Mutating a nanobody against a DUF1311 domain-containing protein

The target, a DUF1311 domain-containing protein from Colwelliaceae: MYKKALMTVPFLVMFIISSQAEARNKLADCEDLKNDESLLSRCLDGVIDTLDSELQTWINHHTFNLEEKALVNGRYSALKMFKRSQSNFISFRENDCRWRYLAISPDKGAGIAFKQCFVELTKARIIQLSTKTEAQ

The starting nanobody: EVQLVESGGGLVQPGGSLRLSCAASGFVFSNSMMSWVRQAPGKGLEWVSYISATGDTTNYADSVKGRFTISRDNSKNTLYLQMNSLRAEDTASYYCARSWFEDLDFDVWGQGTLVTVSS

Co-folded model of the target and the binder:
């Protein structure tokens, strides 16, 4: 038996891709994984990545608009406060989810609770940034 | 795709210093918490250090406190580990990882960078 051919075949089988999960990871896609913490955790990773990409799109949108206004009128205060607001949100998300983790750890489910908290806070922030401000 | 590429390892004498770098791509680095982990030859993974997304909060394993400093530059998508007062027991492959919290739960790391502390 030629050992080179055997090694090649196992290597090709190892290329089965999981990249499709990251393109479709919504929180609802993780519902049927509740009884497998490891799979649920990986599913939530993809959900968080998707939400962070969407969040960054809205951050860039507001940053661009505020920079344009600042260039025209020479006033940078709104841009500075928006950047500070985003920095504060990122720190808040981490801290608020960390205490929830610590309240459960070392018990099972602490890591899942942390990631679910990230999902919910990020979803709420996206809604805040994507909502028109007409009612203000 | 998520990529993390470590660099800056090498051979150094005890008491020496090295600075490790980790170039990140494929995700929103500035929104992500990061860690350094290491694996000594024949040993399991050991968490080394953590840094928050903004860089305001850092933590260290007791074995490296006071000698190692984690930092990040979000404008360059780069994570750093400054290692001072190196000891033989610091010999390991060093990996950067996206860290969710304390349990070494990460989905991507690079090939690592080898640090050898030897006289």
């Amino acid at each position: 038996m030629y050992k080179k051919a055997l090694m090649t075949v196992p290597f090709l089988v190892m290329f089965i891709i999981s990249s499709q999960a990251e393109a479709r990871n919504k929180l609802a896609d993780c519902e049927d994984l509740k009884n497998d913490e490891s799979l649920l955790s990986r599913c939530l990773d993809g959900v968080i990545d998707t939400l962070d990409s969407e969040l960054q799109t809205w951050i860039n949108h507001h940053t661009f608009n505020l920079e344009e206004k600042a260039l025209v009128n020479g006033r940078y205060s709104a841009l500075k406060m928006f950047k500070r607001s985003q920095s504060n949100f990122i720190s808040f998300r981490e801290n608020d989810c960390r205490w929830r983790y610590l309240a459960i750890s070392p018990d099972k489910g602490a890591g899942i609770a942390f990631k679910q908290c990230f999902v919910e806070l990020t979803k709420a922030r996206i809604i805040q940034l994507s909502t028109k401000t007409e009612a203000q | 795709e998520v990529q993390l590429v470590e660099s800056g390892g090498g051979l150094v004498q005890p008491g020496g210093s090295l600075r490790l770098s980790c170039a990140a791509s494929g995700f929103v680095f500035s929104n992500s918490m990061m860690s350094w982990v290491r694996q000594a030859p024949g040993k399991g993974l050991e968490w080394v250090s953590y840094i928050s997304a903004t860089g305001d909060t850092t933590n260290y394993a007791d074995s490296v406190k006071g000698r190692f400093t984690i930092s990040r530059d979000n404008s360059k998508n780069t994570l750093y580990l400054q290692m001072n007062s190196l000891r033989a027991e610091d010999t390991a492959s060093y990996y950067c990882a996206r860290s969710w919290f304390e349990d070494l739960d990460f989905d991507v790391w690079g090939q690592g960078t080898l640090v050898t502390v030897s006289s």

The site is helical, with acidic residues (target D45, D49, D52 and E94), basic ones (target R93, R98 and K115) and hydrophobic surface (target I48, I90, Y101, F114 and F118). All three of the nanobody's CDR loops reach it. Numbering runs sequentially along each chain and follows no antibody scheme. Target residues are always marked as such, and the rest belong to the nanobody. The structures and binding effects here all come from calculation, with nothing measured. Each design is made from and compared with the parent sequence, meaning the best one so far.

S30A/N31D, in CDR1, is predicted to bind much more weakly. In the parent sequence, S30 only grazes target Q56, while N31 rests against target I90 and has a backbone hydrogen bond with target R93. Aspartate is about the size of asparagine, but its charge may be costly beside a hydrophobic isoleucine. That is only an inference, because the mutant has no reliably modelled pose and both residues change together.

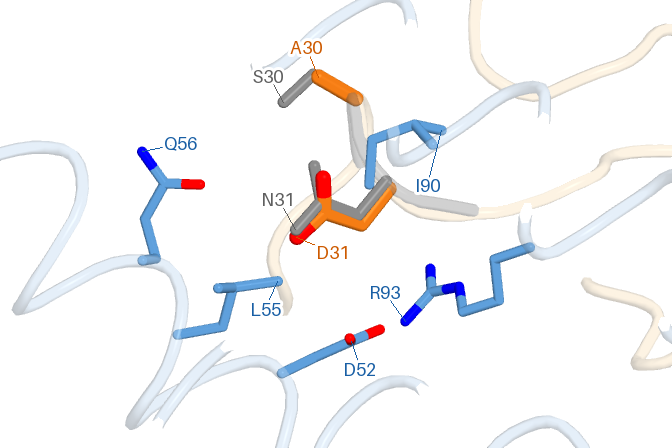
S30A/N31D is laid onto the parent pose, with old side chains in gray, new ones in orange, and target residues including Q56, I90 and R93 in blue. Here and below, any dashes link polar atoms that lie close in one sampled model; the description keeps to bonds found in a majority of the models.

The calculation strongly disfavors S52A/A53I, in CDR2. Both original residues are small and lie lightly against target E94, with A53 also brushing target I90. A branched isoleucine may need more room than this spot offers, though the mutant cannot be placed well enough to check.

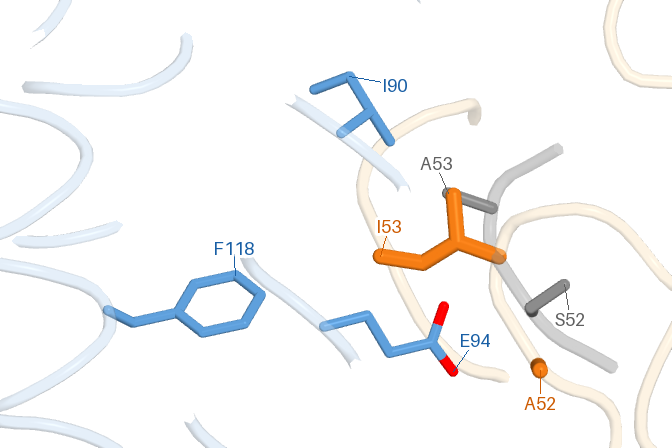
S52A/A53I is shown with target I90, E94 and F118.

R98Y/W100Y, in CDR3, is predicted to bind far more weakly. R98 forms a salt bridge with target D49, and W100 hydrogen bonds to target D45 while lying against target D45, I48, F114, K115 and F118. Tyrosine has neither the charge of arginine nor the broad ring of tryptophan, so either loss could matter. No dependable pose emerges for the mutant.

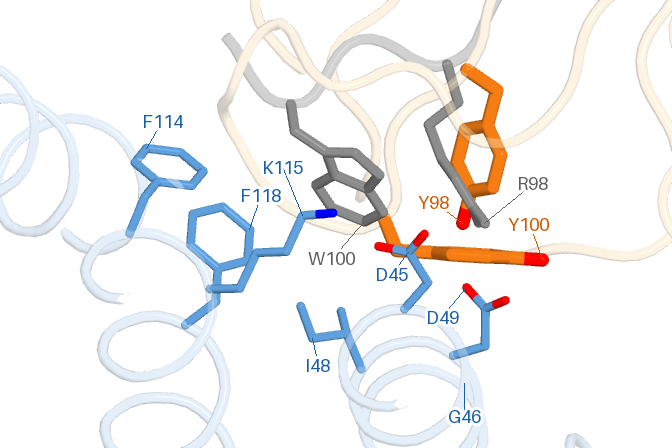
R98Y/W100Y is overlaid on the parent pose near target D45, I48, D49, F114, K115 and F118.

S30N/Y50W is disfavored by the calculation. S30 sits at the edge of the interface by target Q56, and Y50 in CDR2 makes only glancing contact with target E94 and R98. Tryptophan may be too bulky there, but these faint contacts explain little, and the mutant's placement is uncertain.

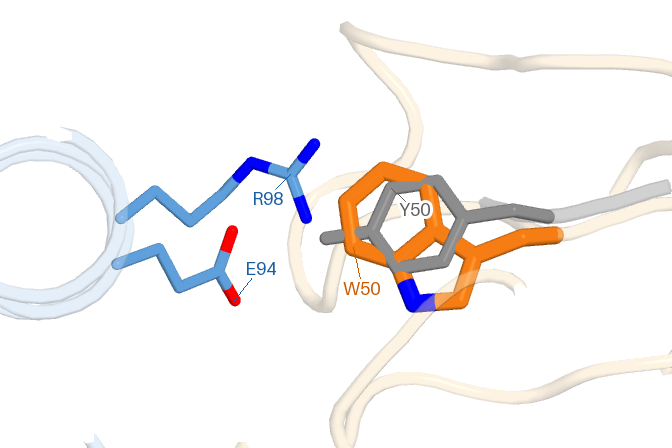
Y50W is shown beside target E94 and R98.

With S52T alone, predicted binding is weaker. Threonine keeps the hydroxyl of serine and adds a methyl group, at a position that only just reaches target E94. The new contacts cannot be read with confidence. Tight space or an effect on the shape of CDR2 could explain why so conservative a mutation has a cost.

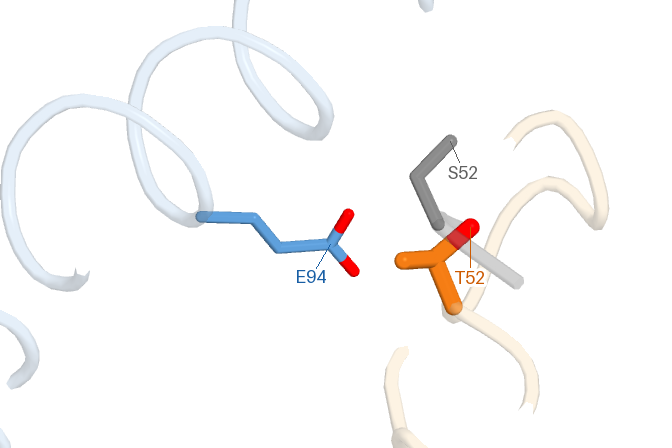
S52T is shown next to target E94.

N31Q/F101D is strongly disfavored by the calculation. It lengthens the CDR1 side chain that lies on target I90, and it replaces the CDR3 ring that meets target Y101 with a small, charged group. Losing that aromatic contact is a plausible cause, but there is no trustworthy pose, and the glutamine may contribute too.

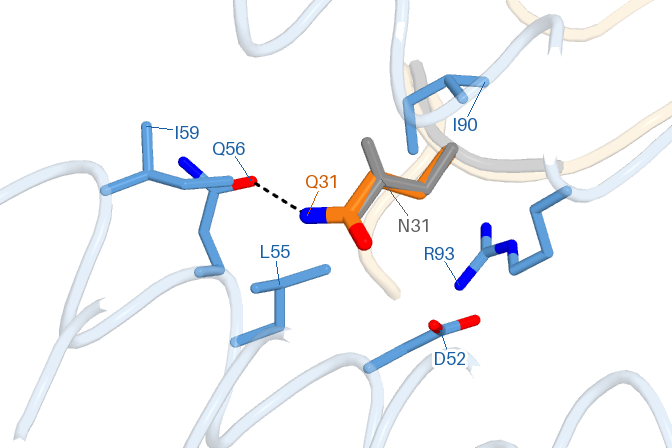
N31Q is shown among target D52, L55, Q56, I59, I90 and R93.

W100E/E102R is predicted to bind much more weakly. E102 has no consistent partner in the parent sequence, whereas W100 reaches from target D45 and I48 across to target F114 and F118. Glutamate would give up much of that surface and bring negative charge toward target D45. This makes position 100 the likelier cause, although the mutant has no well-defined pose.

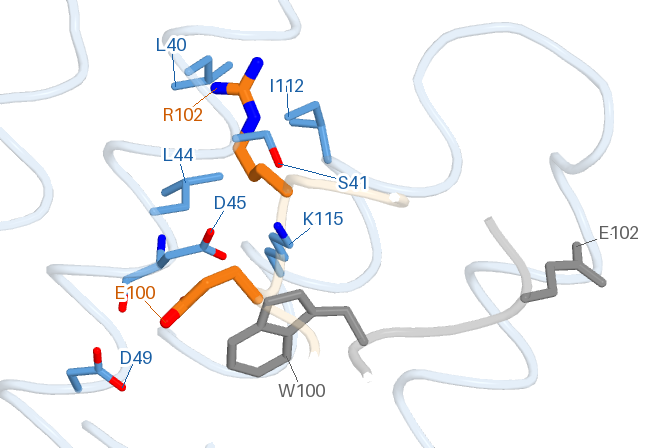
W100E/E102R is laid onto the parent pose, with target S41, D45, D49 and K115 among the residues drawn.

For A53L/E102W, the prediction is far weaker binding. A53 lightly touches target I90 and E94, E102 has no steady contact, and the bulkier mutant cannot be positioned reliably. As with A53I, crowding at position 53 is possible, but neither substitution is tested alone. The starting nanobody remains the parent sequence.

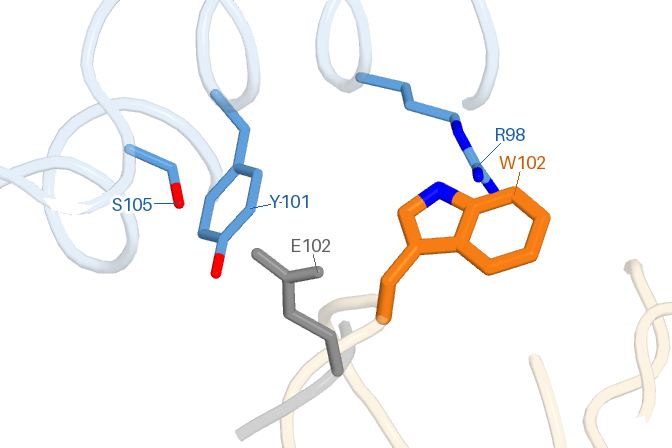
E102W is overlaid on the parent pose near target R98, Y101 and S105.

D107S, in CDR3, is predicted to bind more tightly. The aspartate sits close to target D45 and D49, which share its negative charge. Serine is neutral and settles against target D45 as the pose shifts. The likely benefit is relief from repulsion, with a side chain that is still polar enough for this acidic surface. D107S joins the parent sequence.

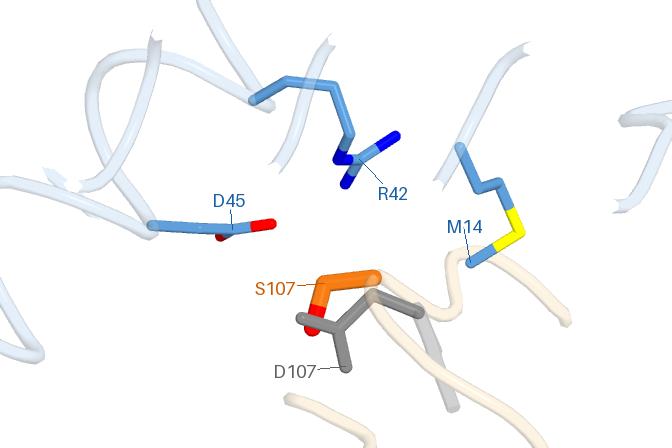
D107S is shown with target M14, R42 and D45.

The calculation favors F101Y/L104T, also in CDR3. Where F101 lies against target Y101, the new tyrosine keeps that contact and also reaches target G111 and F114, again with a shift in pose. L104 has no steady partner, and the threonine just brushes target Y101. The wider aromatic contact is an appealing explanation, but a smaller, more polar residue at 104 could help as well. Both mutations are carried forward.

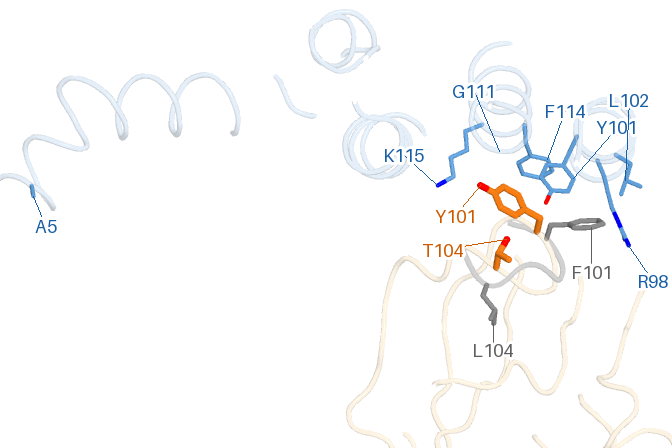
F101Y/L104T is shown with target residues including Y101, G111 and F114.

W100Y/D105E is predicted to bind more weakly than this updated parent sequence. Tyrosine still meets target F114 and K115, but loses the tryptophan's hydrogen bond to target D45 and its packing against target D45, I48 and F118. Further along CDR3, D105 forms salt bridges with target R42 and K115, whereas glutamate merely grazes target S41. Keeping the aromatic character and the charge is thus not enough to keep the modelled contacts.

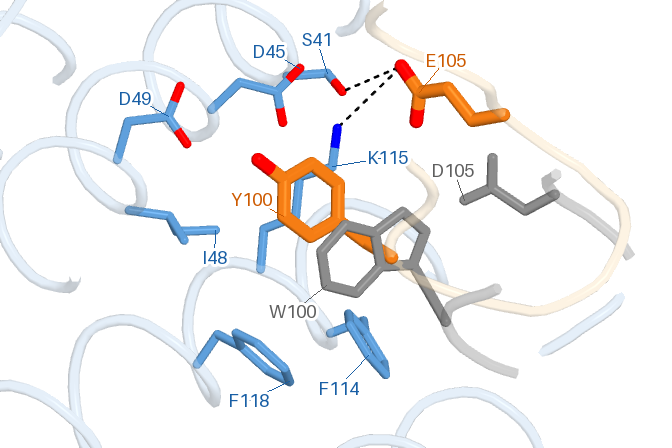
W100Y/D105E is shown with target S41, D45, I48, D49, F114, K115 and F118.

V28A, in CDR1, is disfavored by the calculation. Valine fits against target D52 and Q56, while alanine retains only a faint touch on target Q56. S107 gains a hydrogen bond to target D45, but this apparently does not make up for the lost packing. A nonpolar side chain can be useful even when its neighbors are polar.

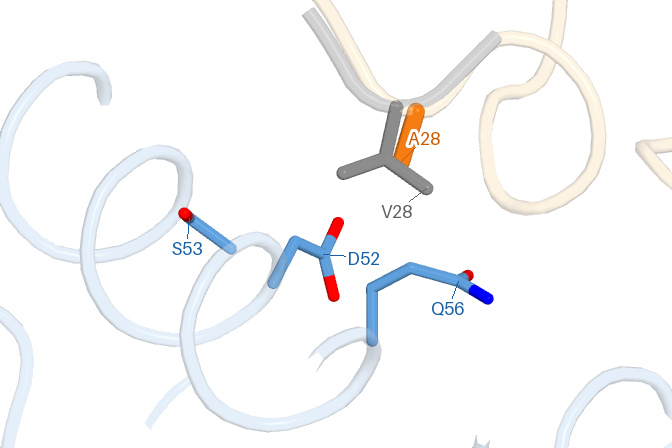
V28A is shown beside target D52, S53 and Q56.

Predicted binding falls sharply with R98L/S107N. Leucine cannot make the arginine's salt bridge to target D49, and asparagine enlarges a residue that now skims target R42 and D45. The mutant has no reliable pose. Both designs that replace R98 fare badly, which suggests that its charge matters, although each carries a second mutation.

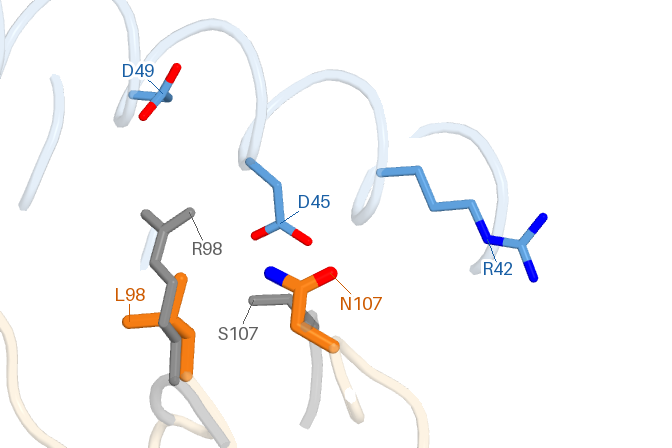
R98L/S107N is shown with target R42, D45 and D49.

D105S on its own is predicted to bind more weakly. The salt bridges to target R42 and K115 disappear, and serine finds no lasting contact in their place. Compare this with D107S: the same substitution is favored where the aspartate faces acidic residues and disfavored where it faces basic ones.

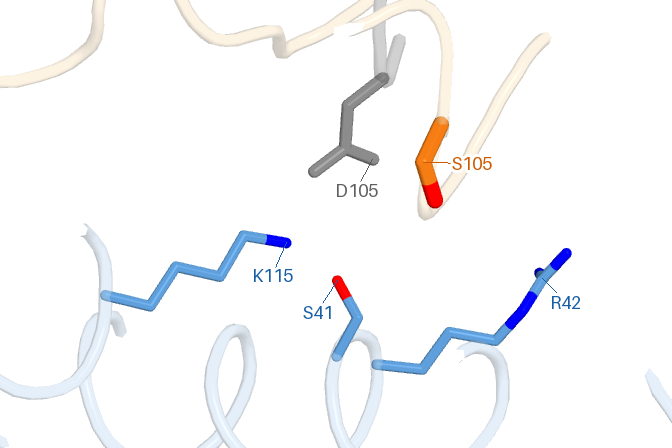
D105S is shown near target S41, R42 and K115.

The calculation heavily disfavors M33R/S107D. M33 in CDR1 nestles against target E94, F114 and F118, whereas arginine loses that packing and brings its positive charge close to target R98. The restored aspartate at 107 lies against target D45, another meeting of like charges. New contact between E102 and target Y101 does not offset these changes. The earlier D107S result suggests that the reversion accounts for some of the loss, leaving the share of M33R unknown.

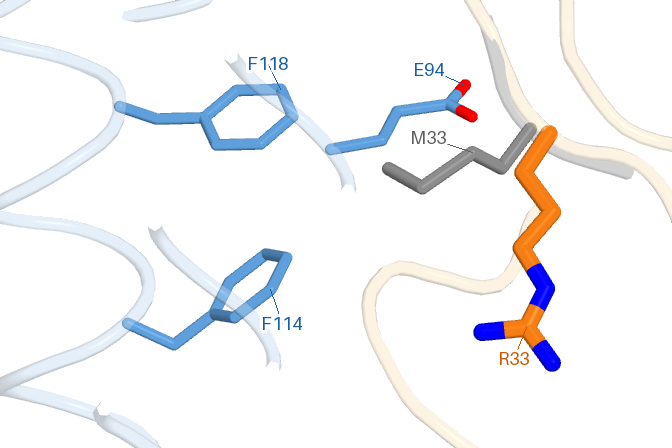
M33R is shown with target E94, F114 and F118.

A53K/D105T is predicted to bind far more weakly. In the current parent sequence, A53 has a backbone hydrogen bond with target E94, and D105 pairs with target R42 and K115. Threonine cannot supply those salt bridges. Lysine might seem a good match for target E94, yet every design with a larger residue at 53 is strongly disfavored. With the mutations paired and the pose uncertain, crowding remains a guess.

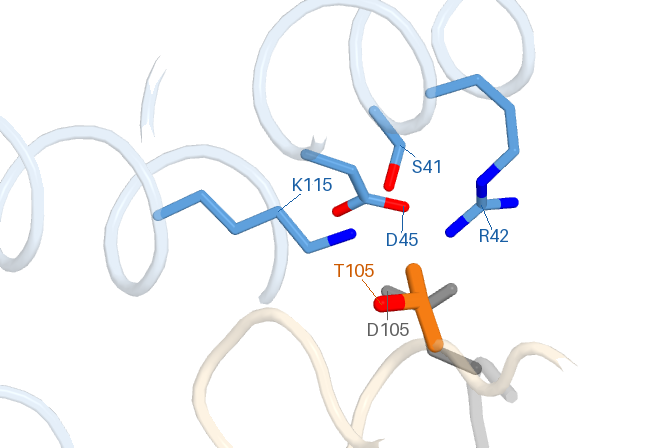
D105T is laid onto the parent pose near target S41, R42, D45 and K115.

E102L/D103Y, in CDR3, is predicted to bind more tightly. E102 by now forms a salt bridge with target R98, which leucine gives up, and neither the old nor the new residue at 103 has a steady target contact. W100 also loses its hydrogen bond to target D45 and its contact with target F118. The contacts therefore do not explain the gain. Removing negative charge or altering the loop's preferred shape might contribute. Both mutations are kept.

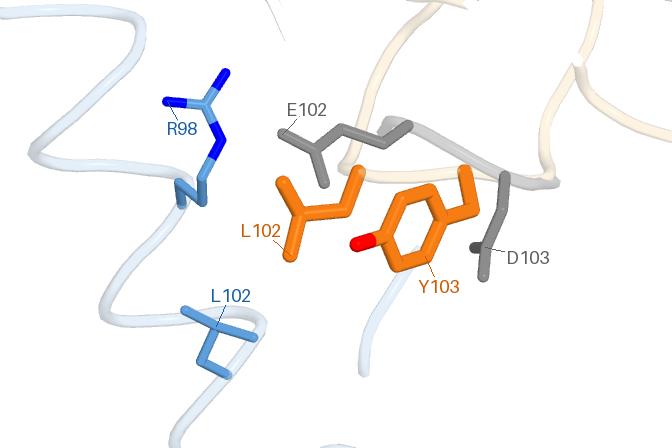
E102L/D103Y is shown with target R98 and L102.

The best design overall is F101Y/E102L/D103Y/L104T/D107S, with all its mutations in CDR3. It is predicted to bind much more tightly than the starting nanobody, and its interface is modelled with confidence.

Its sequence is: EVQLVESGGGLVQPGGSLRLSCAASGFVFSNSMMSWVRQAPGKGLEWVSYISATGDTTNYADSVKGRFTISRDNSKNTLYLQMNSLRAEDTASYYCARSWYLYTDFSVWGQGTLVTVSS

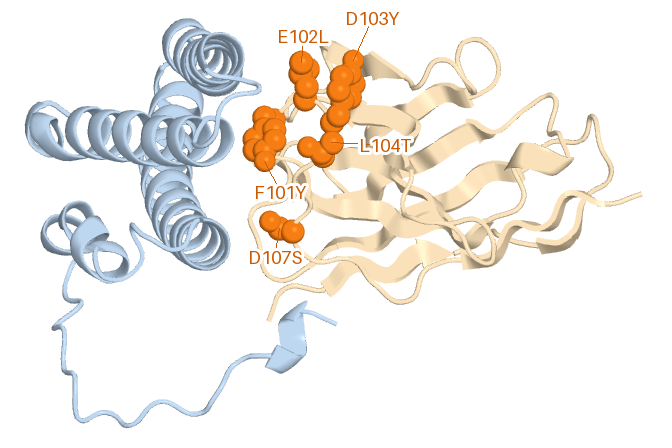
The whole final complex is shown with the target in pale blue, the nanobody in pale orange, and the side chains that differ from the start as orange spheres.

For this target, the predictions favor a binder that matches charge locally. That means arginine at 98 facing target D49, aspartate at 105 facing target K115, and a small neutral residue at 107, beside the acidic patch around target D45. They also favor aromatic contact from CDR3, with tryptophan at 100 against target D45, I48 and K115, and tyrosine at 101 against target Y101, G111 and F114. The support for that tyrosine comes jointly with T104, and L102 and Y103 are likewise favored only as a pair.

In CDR1 and CDR2, the predictions favor the original residues over the alternatives tried. V28 covers target D52 and Q56, N31 and the unmutated T54 lie on target I90, and M33 offers a flexible, uncharged side chain to target E94, F114 and F118. In the final model, Y50 hydrogen bonds to target R98, and A53 has its backbone hydrogen bond with target E94. The clearest things to avoid, each seen in a single mutation, are negative charge at 107, loss of the aspartate at 105, trimming V28 and enlarging S52. The paired mutations also argue, less directly, against bulk at 53, positive charge at 33, an acid at 101, and replacing N31, R98 or W100.